Mutating a minibinder against a Chryseobacterium plasmid stabilization protein

Target sequence: MRYEVSEKAQEDLLNIESYLLEEWNIDVLIDFFHKFQKAIDILLIKKVIFQKYEDTHFYKFILTKHNTVIYSYGDDVLYIHRILQNFQDPDENYKSVTT

Starting binder sequence: MALSKKERRKRRQLERARKLEEYLEKYFSKYLKKFAELFDGDYFDDDDAEYYSNIIFIIYMLLVRVRAFIAKLLAEQ

Predicted complex (target, then binder):
């Protein structure tokens, strides 16, 4: 199985990684990268208990206490749709995933 | 002439991506130098070599993704 990162998720990654390096340091950024790669590895082998995101057909994976990955599967592909901030406005997060 | 919300967002993303690229390039060079310095000393520490090589690899992976993102933004303009 391969994986794809959506355009919106690529923007999410840029914003998170830029924030971590700007407001913290390179070590915090490297740690985030490790966690993200581990999450992808776990999701690719499908050894997770699927948790639905709200009333959508998307699933969620809690990446860190600050970030949640929104994902789905299709035709031997893992799709990464968004990487949300856990304590942002839930209505804004829901809109960003479903529109 | 005033930029649309979409165009302002793209410009901010490009600026942010270029700053991230610049920082990553700086750290890439720093850790490459530290890795190379391991071979100039009187002894070689395998733990240090593994530590620096892992960091260098991670920074490289990040640079590849950031540069691809920048190229994509530029193609849309």
């Amino acid at each position: 199985m391969r994986y794809e990162v959506s355009e919106k998720a690529q923007e999410d990654l840029l914003n998170i990684e830029s924030y971590l390096l700007e407001e913290w340091n390179i070590d915090v950024l490297i740690d985030f990268f490790h966690k993200f790669q581990k999450a992808i590895d776990i999701l690719l082998i499908k050894k997770v208990i699927f948790q639905k995101y709200e009333d959508t057909h998307f699933y969620k994976f809690i990446l860190t206490k600050h970030n949640t990955v929104i994902y789905s599967y299709g035709d031997d592909v893992l799709y990464i749709h968004r990487i949300l901030q856990n304590f942002q406005d839930p209505d804004e997060n829901y809109k960003s995933v479903t529109t | 002439m005033a930029l649309s919300k979409k165009e302002r967002r793209k410009r901010r993303q490009l600026e942010r991506a270029r700053k991230l690229e610049e920082y990553l390039e700086k750290y890439f060079s720093k850790y490459l130098k530290k890795f190379a310095e391991l071979f100039d000393g009187d002894y070689f520490d395998d733990d240090d070599a593994e530590y620096y090589s892992n960091i260098i690899f991670i920074i490289y992976m990040l640079l590849v993704r950031v540069r691809a993102f920048i190229a994509k933004l530029l193609a849309e303009q």

The site on this plasmid stabilization protein ran from E7 to Q37 and was almost entirely helical. It combined hydrophobic residues (L13, L14, L21, I26, L29, I30, F33) with acidic ones (E7, E11, E17, E22, D27). The 77-residue binder met it with two helices, the first presenting positions 9 to 27 and the second positions 55 to 69. All structures and binding outcomes described here came from computational prediction, not measurement. Each mutant was built from and compared with the baseline, the best design up to that point. Mutations always refer to the binder.

1. After R16->K and F69->Y, the binder was predicted to bind more tightly. On the first helix, K16 kept arginine's hydrogen bond to target N15 and its contact with S18, gave up the salt bridge to E22, and gained packing on L14. On the second, Y69 touched target Q10 and L14 as phenylalanine had, but no longer E11. Binder Q13 also reached L14, so fuller burial of that leucine may have helped, though neither mutation was tested alone. Both entered the baseline.

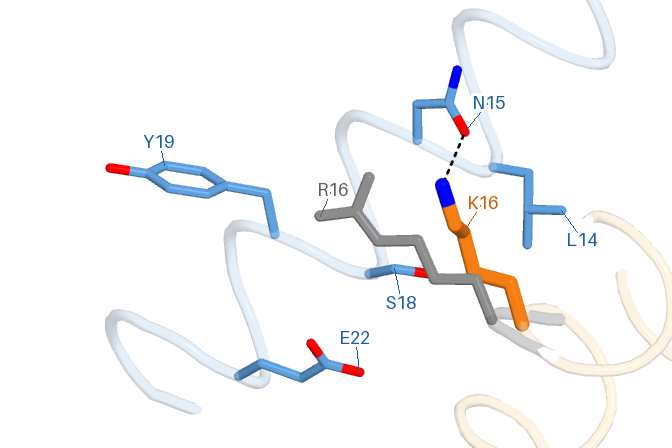
R16->K near target L14, N15, S18 and E22, with the old side chain gray, the new one orange and target residues blue. Only one of the repeated predictions is pictured each time, with dashes for its possible hydrogen bonds; the discussion ignores those that don't recur across predictions.

2. With Q13->T and A17->L, the modelled interaction was severely undermined. The shorter threonine only grazed target E11 and L14, against which glutamine had packed. L17 still touched target L14, but binder L20 lost E17 and L21, and binder Y69 lost L14. A plausible reading is that leucine, in a space suited to alanine, propped the helices apart. The baseline was retained.

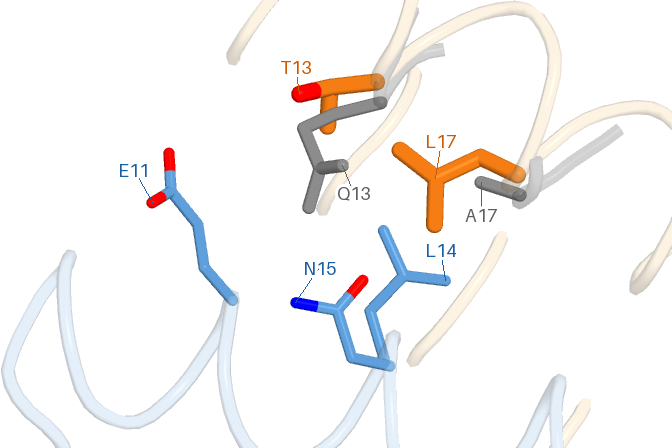
Q13->T and A17->L beside target E11, L14 and N15.

3. The pair L20->Q and R65->M was expected to weaken binding greatly. Leucine on the first helix had packed against target E17 and L21, whereas the polar glutamine hardly engaged its neighbors. On the second helix, methionine touched target F33 but could not replace arginine's salt bridge to E17. Either loss could have been costly, and both mutations were discarded.

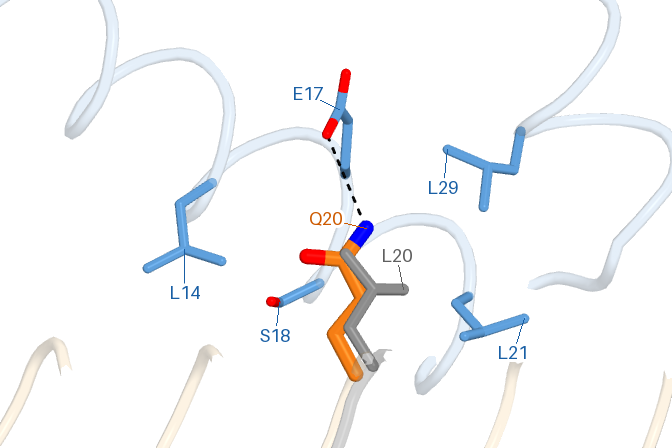
L20->Q among target L14, E17, S18 and L21.

4. Predicted binding after Y27->H and I55->D improved. The smaller histidine kept contact with target I26 but released L21. D55 still lay against target I30, despite bringing a negative charge close to D27. Meanwhile binder Y23 gained packing on target I26 and L29 and a hydrogen bond to the I26 backbone. That rearrangement may have outweighed the repulsion, though it could not be assigned to either mutation. Both were carried forward.

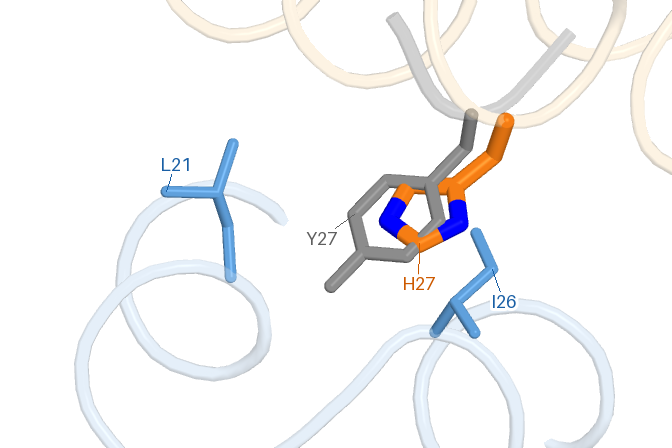
Y27->H next to target L21 and I26.

5. After Y23->F and L62->E, the binder was predicted to bind more loosely. Phenylalanine preserved the packing on target L21, I26 and L29 but lacked the hydroxyl for the backbone hydrogen bond. E62 kept target F33, lost L29 and sat near the like-charged E17. Placing an acid in this hydrophobic patch was probably unfavorable, and new contacts with target H34 and Q37 did not compensate. Neither mutation was kept.

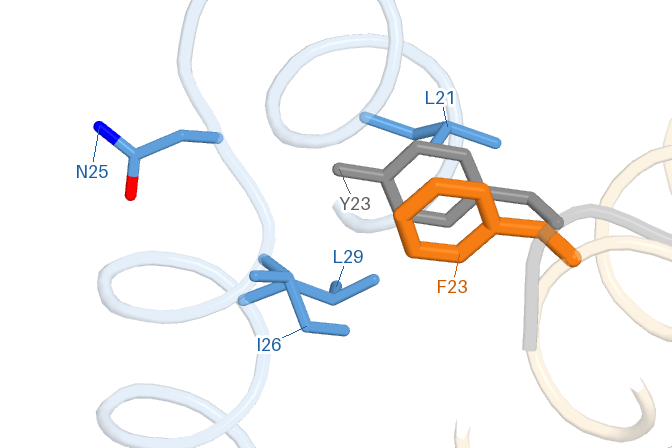
Y23->F with target L21, N25, I26 and L29.

6. The exchanges R9->K and K19->R left the computed interaction essentially undisturbed. Both lay on the first helix and both preserved a salt bridge, position 9 with target E11 and position 19 with target E22. Either long, basic side chain apparently served at these positions. The baseline stayed as it was.

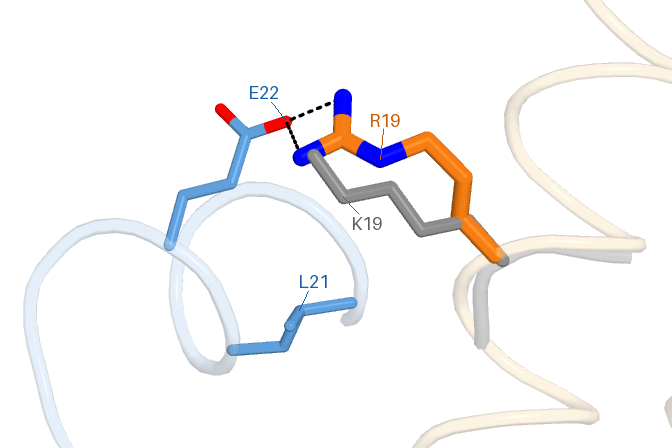
K19->R near target L21 and E22.

7. Together, Y43->N and K72->L were expected to leave binding about unchanged. Position 43, in a binder loop, had no stable contact with the target as either residue. On the second helix, leucine gave up the K72 salt bridge to target E7 and merely brushed E7 and Q10. This suggested that the ion pair, at the edge of the site, contributed little. The mutations were not adopted.

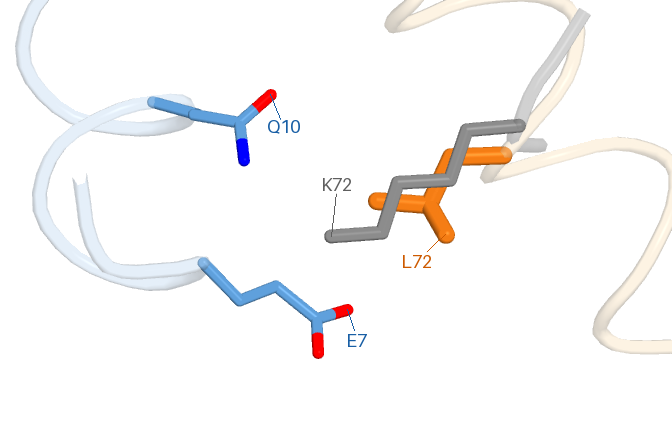
K72->L beside target E7 and Q10.

8. Modelled binding after Q13->M and K19->E remained comparable. Methionine, similar in reach to glutamine, kept target L14 and added E11. The charge reversal at position 19 replaced a salt bridge to target E22 with a like-charge approach, while adding packing on L21. Either the gains offset that loss or the bridge mattered little. The baseline was unchanged.

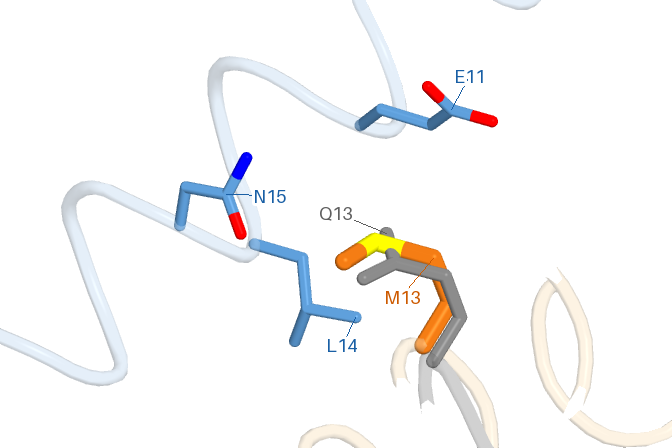
Q13->M facing target E11, L14 and N15.

9. After A17->F and Y69->L, the binder was predicted to bind far more loosely. Alanine and tyrosine had both rested on target L14, from different helices. The mutant could not be placed on the target with confidence, so its contacts offered no explanation. Crowding at position 17 would agree with mutant 2, but the loss of the tyrosine could also have contributed. Both mutations were dropped.

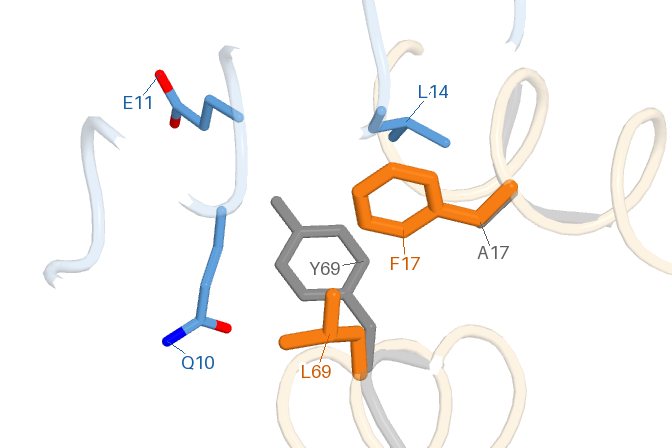
Y69->L and A17->F overlaid on the baseline's pose, with target Q10, E11 and L14.

10. With R65->Y and Y69->M, both on the second helix, the predicted interaction was badly undermined. Y65 retained target L13 but lost F33 and the salt bridge to E17. M69 touched the same target residues as tyrosine, Q10 and L14. The contacts therefore pointed to the arginine, whose long chain offered both packing and a complementary charge, although the two effects were not separated. The baseline stood.

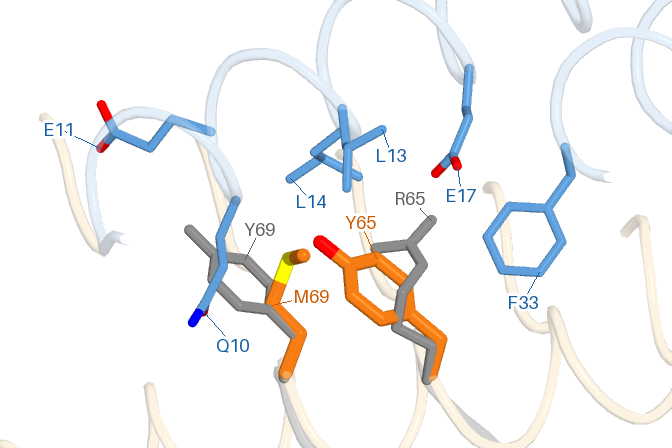
R65->Y and Y69->M against target Q10, L13, L14, E17 and F33.

11. The combination of A17->Y and Y23->L was expected to weaken binding. Y17 packed on target L14 and formed a hydrogen bond to N15, but binder Q13 lost L14, and binder R65 lost L13 and F33. L23 held only target L21, no longer reaching I26 or L29. Bulk at position 17 may again have displaced other contacts, with the shorter residue at 23 a possible further cost. The mutant was set aside.

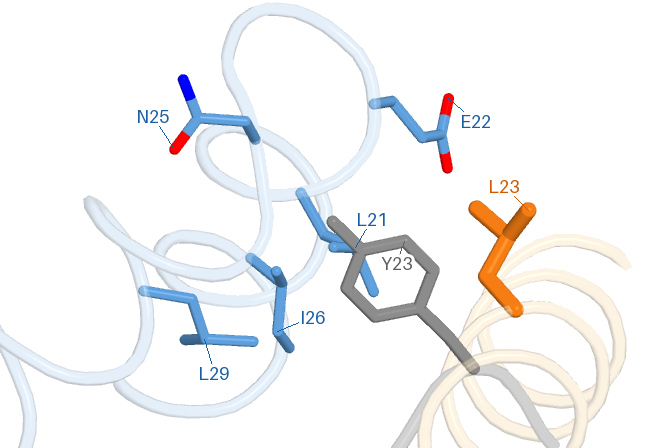
Y23->L with target L21, I26 and L29.

12. Computed binding after Y23->M and E76->Q stayed about level. Methionine packed on target L21 and E22, giving up L29 and both the packing and the hydrogen bond at I26. Binder I59 picked up I26, and binder L24 reached L21. Near the binder's C-terminus, Q76 removed a like-charge approach to target E7. These changes may have balanced out, so the Y23 hydrogen bond did not appear indispensable. Neither mutation was carried forward.

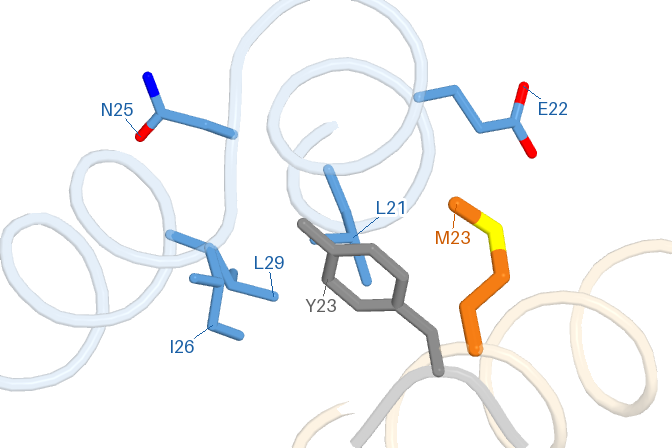
Y23->M near target L21, E22, I26 and L29.

13. After L20->K and R65->N, the binder was predicted to bind much less tightly. No reliable bound arrangement emerged, leaving only the old contacts to reason from. Leucine had covered target E17 and L21, while arginine had packed on L13 and F33 and paired with E17. Asparagine was probably too short for that role, and a lysine near E17 evidently did not rescue the complex. The baseline was kept.

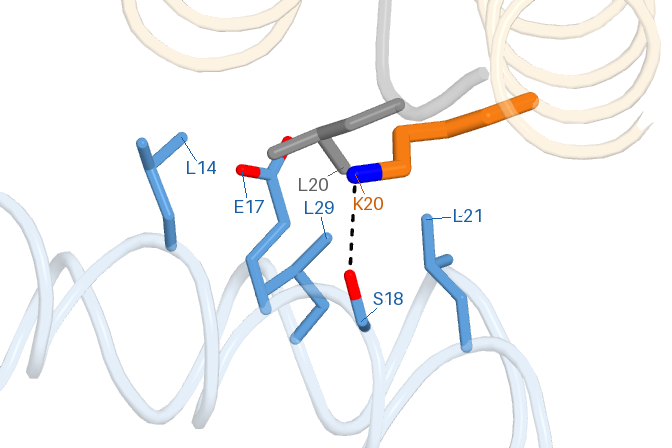
L20->K among target L14, E17, S18 and L21.

14. With L20->W and L62->F, the modelled interaction deteriorated sharply, and the binder's position on the target was uncertain. The original leucines, one on each helix, had packed on target E17 and L21 and on L29 and F33, respectively. Both replacements were hydrophobic but larger, which suggested that at least one position was limited by shape. Both were rejected.

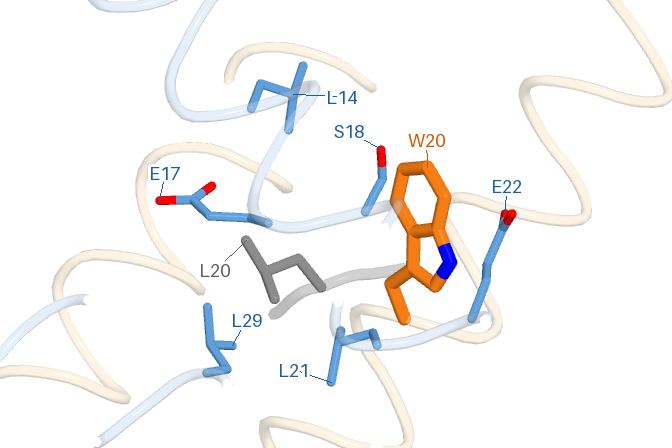
L20->W surrounded by target L14, E17, S18, L21 and L29.

15. Introducing Y51->H and D55->W on the second helix was expected to weaken binding. Position 51 went from grazing target D27 to having no lasting contact. Tryptophan removed the like-charge pairing and spread over target I26, D27 and I30. However, binder Y31 lost its hydrogen bond to D27 and binder L20 lost L21, so the large ring may have shifted the fit. The baseline kept D55 and Y51.

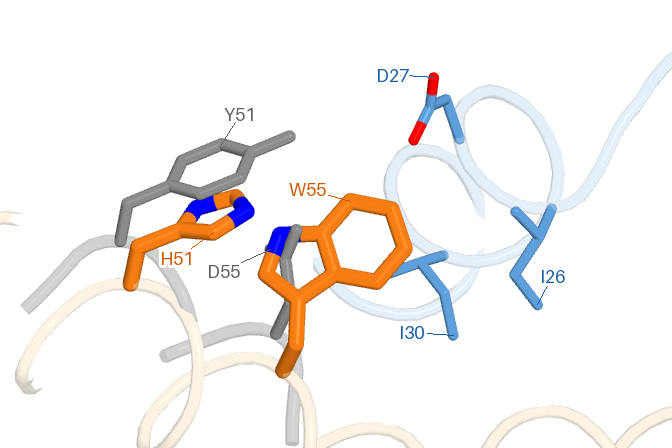
D55->W and Y51->H beside target I26, D27 and I30.

16. Predicted binding after Y51->D and Y69->R remained comparable. D51 made no persistent contact with the target. Arginine gave up tyrosine's packing on target L14, but kept Q10, hydrogen-bonded to it and formed a salt bridge with E7. Polar contacts thus seemed able to stand in for the aromatic ring at this end of the site. The baseline did not change.

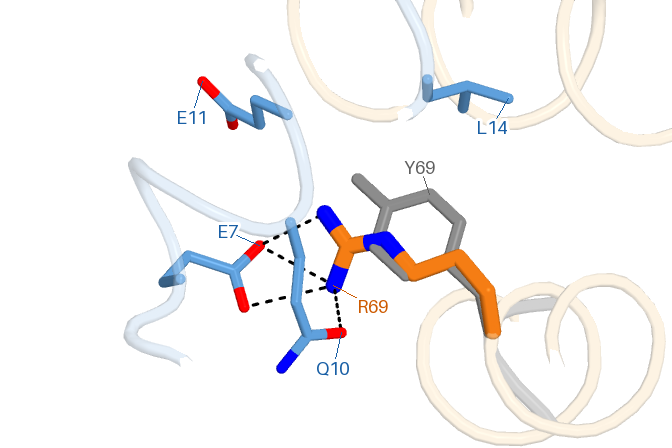
Y69->R near target E7, Q10, E11 and L14.

17. After K16->T and M61->E, the binder was predicted to bind more loosely. Threonine still packed on target L14 but lost the hydrogen bond to N15 that both lysine and arginine had made, probably for lack of reach. On the second helix, E61 hydrogen-bonded to target Q37, which methionine had only skimmed. Binder Y23 also lost I26 and L29, a distant change that the local contacts did not explain. The mutations were not retained.

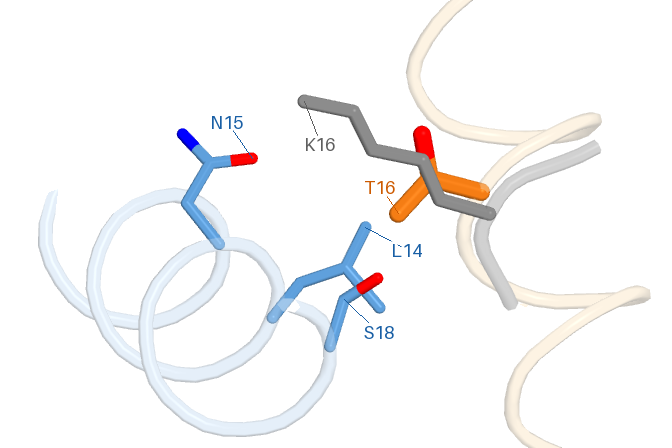
K16->T next to target L14, N15 and S18.

The best design overall was mutant 4, which carried R16->K, Y27->H, I55->D and F69->Y. It was predicted to bind better than the starting design, with a confidently modelled interface.

Final binder sequence: MALSKKERRKRRQLEKARKLEEYLEKHFSKYLKKFAELFDGDYFDDDDAEYYSNDIFIIYMLLVRVRAYIAKLLAEQ

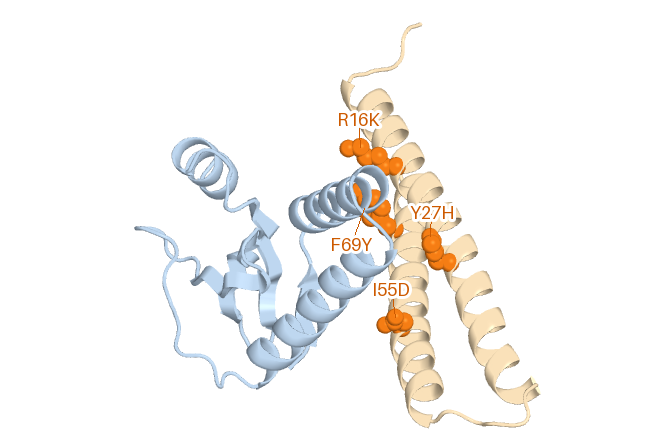
The final complex, with the target pale blue, the binder pale orange and the side chains that differ from the start as orange spheres.

Because mutations came in pairs, preferences at single positions remained inferences. The predictions favored a closely fitted hydrophobic center: binder A17 against target L14, L20 against E17 and L21, and L62 against L29 and F33, with I58 and I59 on target I30. They also favored arginine at 65, pairing with target E17 while packing on L13 and F33. Every mutant that enlarged A17 or replaced L20, L62 or R65 had weaker predicted binding.

Around that center, the predictions favored long side chains at 13 and 16, reaching target L14 and N15, tyrosine or methionine at 23, and tyrosine or arginine at 69. H27 and D55 were favored as a pair. The outer charges at 9, 19, 72 and 76 tolerated substitution without bringing a gain. The changes to avoid were added bulk at 17, 20, 55 or 62, polar or charged replacements for the central leucines, threonine at 13 or 16, and loss of the arginine facing target E17.